Substitutions in a minibinder against an F5/8 type C domain

The target is an F5/8 type C domain-containing protein from Sporadotrichida, possibly just one domain of it.

Target sequence: MEVKCATSFDERFDPNNVLNKDSKKFWVTTGLYPHELLIDLGGTKPINEIKFISTGARKIVIEGCKTTNASEFKKVGESKELMNKTGIQNETVRLTDAAPYCLIKFTIQEGWDDFTSVHNIDFN

The site combines strand residues, including V28, T30, F115 and S117, with loop residues, including D10, R12, F13, F26, D113 and D114. The 65-residue minibinder meets it mainly through its second and third helices.

Starting binder: GIKIPKKMSKEEFLEALKEIRKEASNYPEAKEALYDLIEQVIMNPMPPELKKAVRELMKEFGINQ

Co-folded model of the target and the binder:
């Protein structure tokens, strides 16, 4: 699995940190929403839910693509409004359309603050 | 150089911001201190004005641009 594209990048806060279970590594965003990650699952994988660890996020939207060419995405899940609290939050989004996907777009649609971070994304 | 403790008061945070701007000519050391302040902003409660100041420094250093 790898992050193919992200709306922001820095070497210290690399988007691929979200695929690592090291809680001290994260991807950070600033500026105008939305903030997006395009994640290549490394093949076609059945996905029922997505678990993630974040700070500052208010609304997450999940889109899926069943091909590798990133030409056809559809919304396949979304979070409830996340809590406005300090520190990391663990959240689970059950997909409304559980199916095999090749690519997942993870979007921070809204946030509570100028900064958001994502520390891990897990696909089940 | 600029040292960023694990926990900072508002006053210590403001002093660190001033030192980072003052040491812009010593870019590698100032950039490392800014990375540590970004981590503080992510992991700890912070007033909005301090978060905004860190964001403006990120622009000056070309971080996430």
């Amino acid at each position: 699995m790898e992050v193919k594209c992200a709306t922001s990048f820095d070497e210290r806060f690399d988007p691929n940190n979200v695929l690592n279970k090291d809680s001290k590594k994260f991807w950070v965003t600033t500026g105008l929403y939305p903030h997006e990650l395009l994640i290549d699952l490394g093949g076609t994988k059945p996905i029922n839910e997505i678990k993630f660890i974040s700070t500052g996020a208010r609304k997450i939207v999940i889109e899926g693509c069943k091909t590798t060419n990133a030409s056809e995405f559809k919304k396949v899940g979304e979070s409830k409004e996340l809590m406005n609290k300090t520190g990391i939050q663990n959240e689970t989004v059950r997909l409304t359309d559980a199916a095999p996907y090749c690519l997942i777009k993870f979007t921070i649609q809204e946030g509570w603050d100028d900064f958001t971070s994502v520390h891990n994304i897990d696909f089940n | 150089g600029i040292k960023i403790p694990k926990k900072m008061s508002k006053e210590e945070f403001l002093e660190a911001l001033k030192e980072i701007r003052k040491e812009a000519s010593n870019y590698p050391e100032a950039k490392e201190a800014l990375y540590d302040l970004i981590e503080q902003v992510i992991m700890n409660p912070m007033p909005p004005e301090l978060k905004k100041a860190v964001r403006e420094l990120m622009k000056e250093f070309g971080i996430n641009q």

All structures and binding effects here come from computer prediction, with nothing measured. Each step makes substitutions in the template, meaning the best binder so far, and is judged against it.

Problem: In helix 3, the binder's M58 rests on target T30 and F115, while I63, in the tail, touches target D10. Is M58H+I63L a good idea or a bad idea for binding?

Solution: A bad idea; predicted binding drops, and the template stays. H58 keeps T30 and hydrogen bonds to D10 but leaves F115, and L63 only grazes D10. The binder gains contacts with target E11, yet its R55 loses a salt bridge to target D114. The new polar contacts may not repay the lost ones.

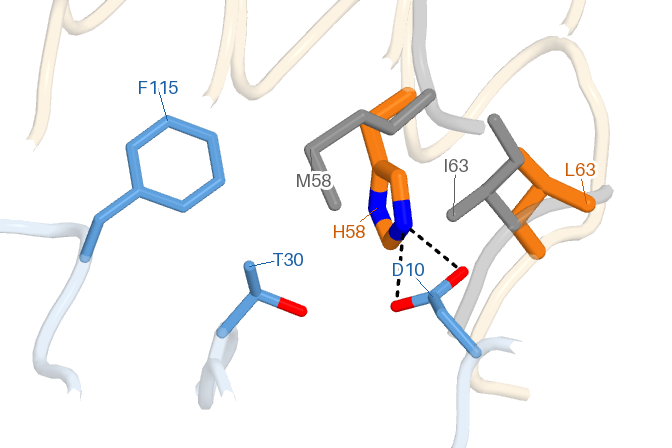
M58H+I63L beside target D10, T30 and F115, with old side chains gray, new ones orange and target residues blue. Here and below, any dashes link polar atoms that lie close in one sampled model; the text counts only contacts that most of the models share.

Problem: The binder's D36, in helix 2, forms a salt bridge with target R12, and M58 covers target T30 and F115. Does the D36M+M58N variant bind more tightly than the template?

Solution: No; predicted binding is far weaker, and the model cannot place the binder reliably. Losing the charge or the nonpolar cover could each be responsible.

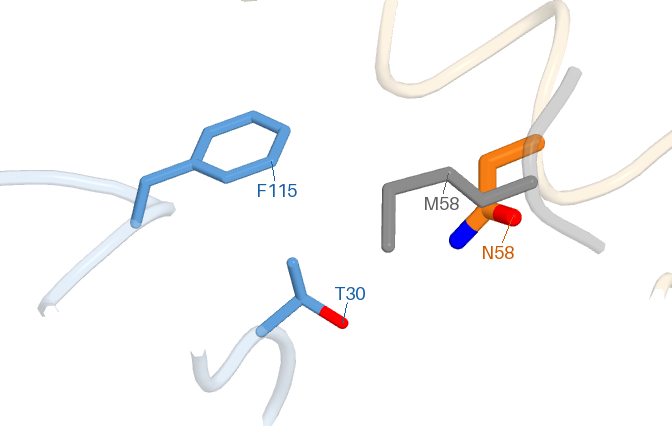
M58N, overlaid on the template's pose, with target T30 and F115.

Problem: The binder's I42, in helix 2, nestles among target F26, V28, F115 and S117, and I63 lies against target D10. Is I42V+I63Q an improvement or a regression?

Solution: A large predicted regression, with no trustworthy bound structure. The shorter valine may underfill this mostly hydrophobic patch, though glutamine could share the blame.

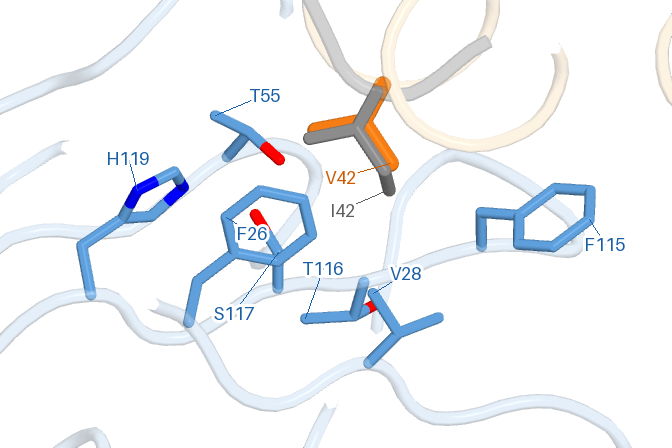
I42V among target F26, V28, F115 and S117.

Problem: On helix 2, the binder's E32 pairs with target R12, while Y35 hydrogen bonds to target D10 and lies against R12 and F13. Is E32D+Y35E a good idea?

Solution: A bad idea; computed binding falls sharply and the docking becomes uncertain. Aspartate has less reach, while glutamate removes an aromatic ring and may bring negative charge too near D10.

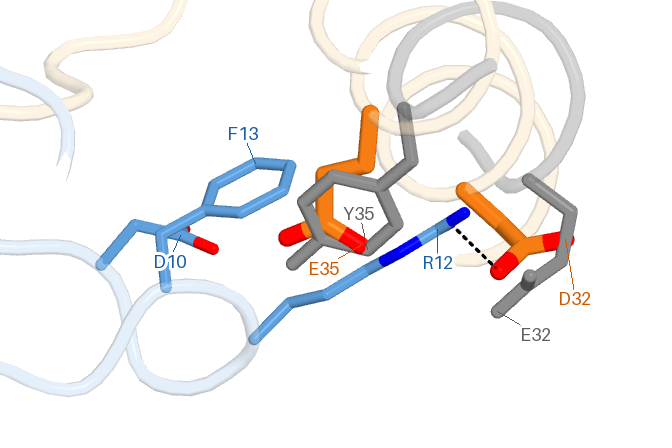
E32D+Y35E with target D10, R12 and F13.

Problem: The binder's Y35 sits on target D10, R12 and F13, and I63 also meets D10. Does Y35W+I63T bind more tightly than the template?

Solution: No, it is predicted to bind much more weakly, without a dependable pose. Tryptophan is bulkier and lacks tyrosine's hydroxyl, so an aromatic ring alone may not suffice, although threonine's effect cannot be separated.

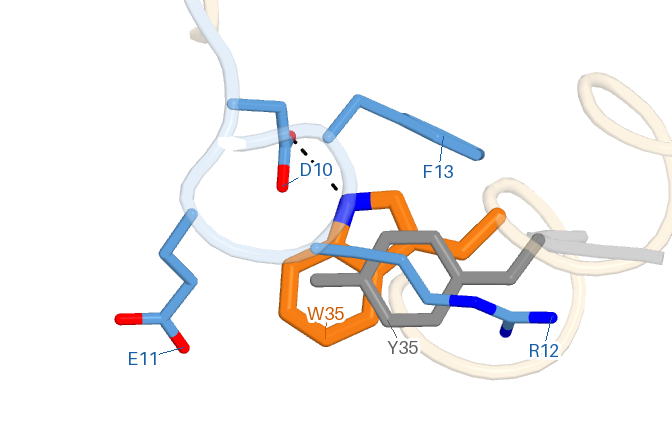
Y35W near target D10, E11, R12 and F13.

Problem: The binder's Y35 contacts the target loop from D10 to F13, and I42 contacts the patch around target V28. Is Y35D+I42H an improvement or a regression?

Solution: A steep regression in the prediction, which settles on no clear arrangement. Both substitutions put more polar groups against nonpolar surfaces, probably weakening neighbouring holds at once.

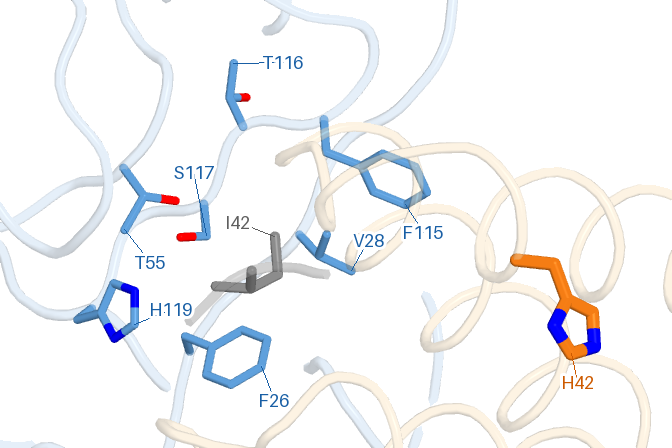
I42H, overlaid on the template's pose, with target F26, V28, F115 and S117.

Problem: The binder's I4, in a loop, has no lasting target contact. Its R55, in helix 3, touches target T30, D114 and F115 and forms a salt bridge with D114. Good idea or bad idea: I4V+R55M?

Solution: Good idea; predicted affinity rises, and this variant becomes the template. V4 stays clear of the target, and M55 keeps arginine's neighbours without the salt bridge. The binder's E39 gains a salt bridge to target R12 and contact with F13, while its N64 shifts from target S8 to F9. Methionine may suit the surface around F115 better than a charged group, but neither substitution is tested alone.

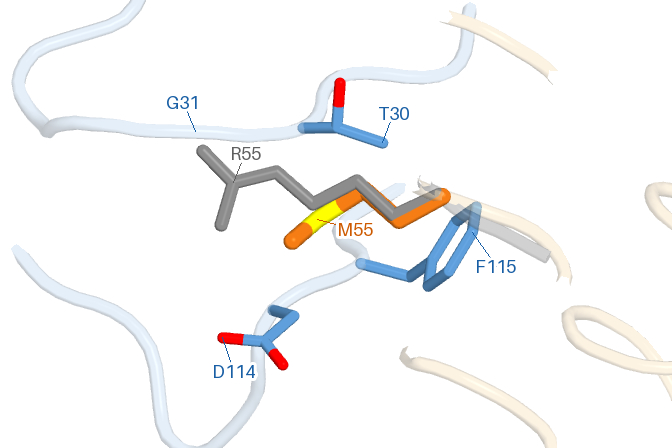
R55M with target T30, G31, D114 and F115.

Problem: The binder's Y35 leans on target D10, R12 and F13, and P45, in the loop after helix 2, touches target T86. Does Y35I+P45S bind more tightly than the new template?

Solution: No; modelled binding is far weaker, and the binder's position is unresolved. Isoleucine cannot supply tyrosine's hydrogen bond, and serine may loosen a turn that proline stiffens.

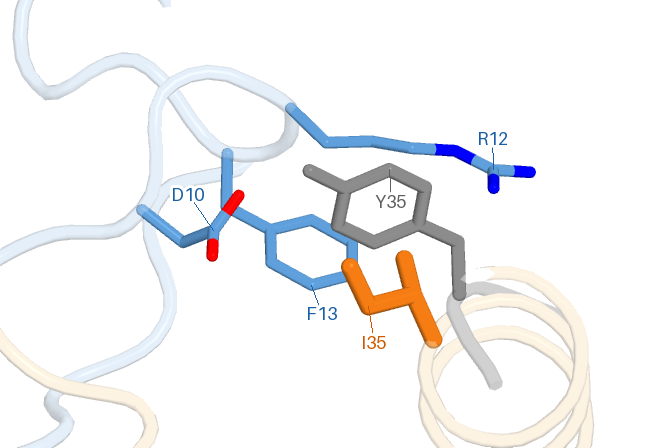
Y35I beside target D10, R12 and F13.

Problem: The binder's Y35 hydrogen bonds to target D10. Its tail residue N64 touches target F9 and hydrogen bonds to the backbone of D10 and V28. Is Y35Q+N64T an improvement or a regression?

Solution: A large computed regression, yielding no credible complex. Glutamine can hydrogen bond but has no ring to lay against target F13, and threonine may not reproduce asparagine's backbone bonds.

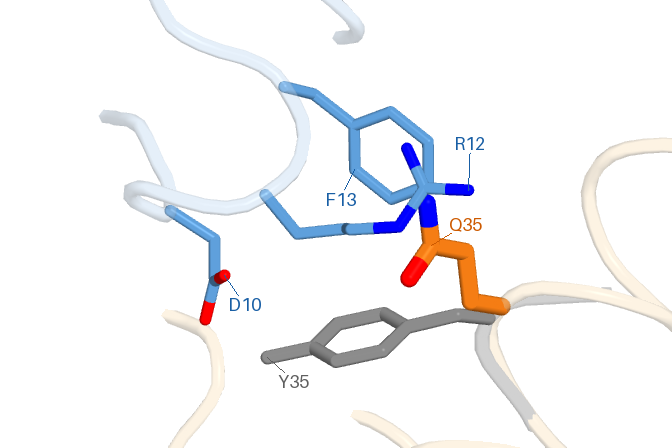
Y35Q, overlaid on the template's pose, with target D10, R12 and F13.

Problem: In helix 2, the binder's E39 pairs with target R12 and touches F13 and F26, while I63 rests on target D10. Is E39Y+I63G good or bad for binding?

Solution: Bad; expected binding drops steeply, and no reliable pose emerges. Tyrosine might seem to suit the phenylalanines, but it gives up the charge that complements R12. Glycine also removes a tail side chain, so the cause is ambiguous.

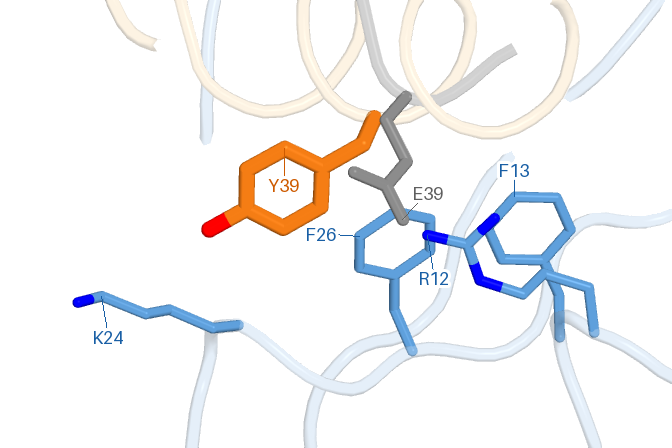
E39Y with target R12, F13, K24 and F26.

Problem: The binder's Y35 lies against target R12 and its neighbours. Its K51, in helix 3, forms a salt bridge with target D113 and touches F115. Does Y35K+K51E bind more tightly?

Solution: No; the prediction is much weaker binding, with the placement in doubt. Repulsion is plausible at both positions, since lysine would approach R12 and glutamate would face D113.

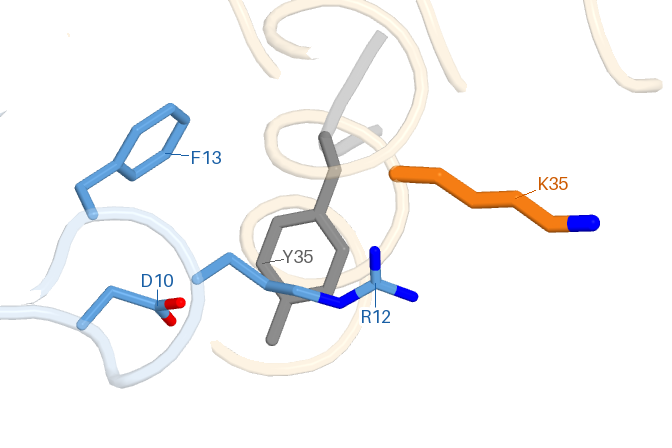
Y35K near target D10, R12 and F13.

Problem: The binder's loop residue N44 just brushes target T86, while K51 engages target D113 and F115. Is N44T+K51Y an improvement or a regression?

Solution: A severe predicted regression, lacking a convincing bound structure. Tyrosine cannot form the salt bridge to D113, though threonine might also disturb the turn between helices.

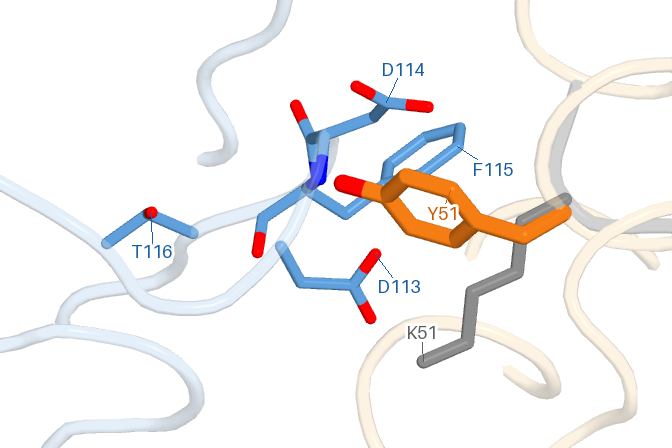
K51Y, overlaid on the template's pose, with target D113, D114 and F115.

Problem: The binder's N44 skims target T86, and I63 sits against target D10. Is N44M+I63N a good idea or a bad one?

Solution: A bad one; predicted binding falls a long way, and the docking is unreliable. These modest contacts do not explain so large a loss. Either residue may help shape the binder itself.

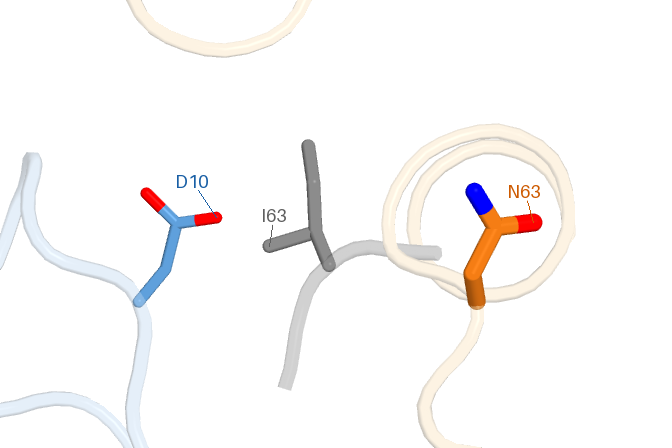
I63N, overlaid on the template's pose, beside target D10.

Problem: Near the end of helix 2, the binder's I42 fills the patch between target F26 and F115, and M43 touches target I88. Does I42P+M43H bind more tightly than the template?

Solution: No; computed binding is far weaker, with no settled pose. Proline probably fills the patch poorly and distorts the helix, while histidine offers I88 a more polar partner.

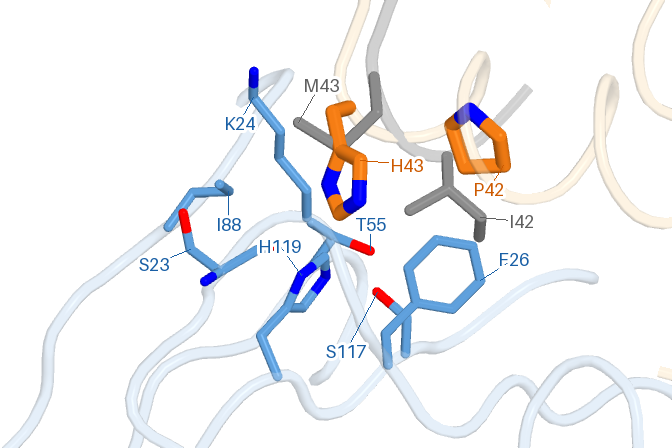
I42P+M43H, overlaid on the template's pose, with target F26, I88, S117 and H119.

Problem: The binder's Y27, in a loop, makes no consistent target contact, and V41, in helix 2, touches target F115. Is Y27D+V41I an improvement or a regression?

Solution: A predicted improvement, and this variant becomes the template. D27 remains away from the target, and I41 still meets F115. Its extra carbon may fit the ring more snugly, but the unchanged contacts cannot confirm that, and D27 could help indirectly.

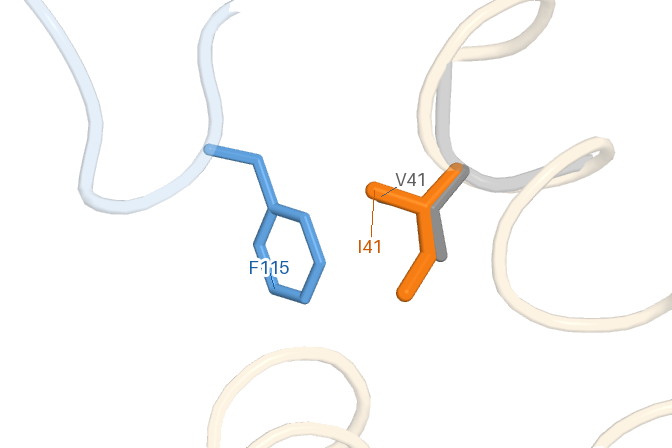
V41I against target F115.

Problem: The binder's E39 forms a salt bridge with target R12 and touches F13 and F26, and I63 meets target D10. Is E39V+I63L a good idea for binding?

Solution: A bad idea; predicted binding drops sharply, so the template stays. V39 keeps both phenylalanines but loses the salt bridge, and L63 still touches D10. The binder's M55 also leaves target T30, and its N64 loses the hydrogen bond to D10's backbone. The missing charge is a likely contributor, though leucine may have shifted the tail.

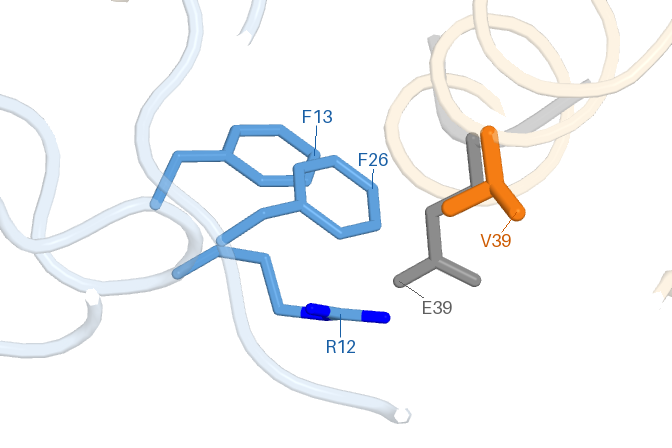
E39V with target R12, F13 and F26.

The best design overall carries I4V+Y27D+V41I+R55M. It is predicted to bind far better than the start, and its interface is modelled with confidence.

Final binder: GIKVPKKMSKEEFLEALKEIRKEASNDPEAKEALYDLIEQIIMNPMPPELKKAVMELMKEFGINQ

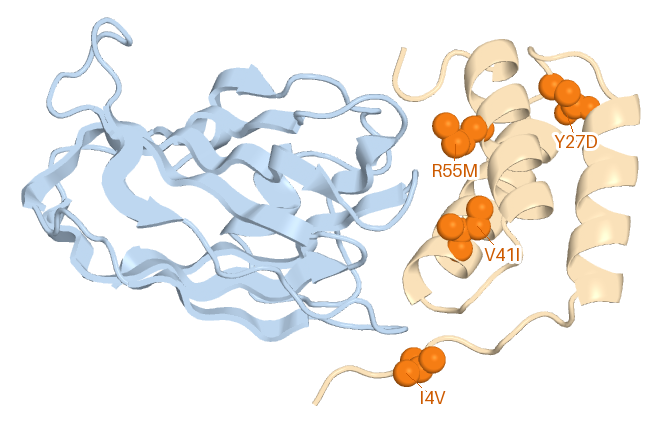
The whole final complex, with the target pale blue, the binder pale orange and side chains that differ from the start as orange spheres.

So what does this target want? The predictions favor hydrophobic side chains around target F115, supplied by the binder's I41, I42, V54, M55 and M58, with I38 and I42 extending that cover toward target F13, F26 and V28. Methionine at 55 and isoleucine at 41 each arrive with a predicted gain, though always alongside a substitution away from the interface.

Around that core, the predictions favor tyrosine at binder position 35, combining a ring against target F13 with a hydrogen bond to D10. They also favor glutamates at 32 and 39 for target R12, lysine at 51 for target D113, and a tail with I63 against D10 and N64 bonding to the target's backbone. The starting salt bridge to target D114 appears dispensable.

Because substitutions come in pairs, individual blame remains uncertain. Still, the predictions argue against replacing the binder's Y35 or I63, putting a smaller or polar residue at 42, making 58 polar, removing the charge at 39 or 51, or altering the turn at 44 and 45.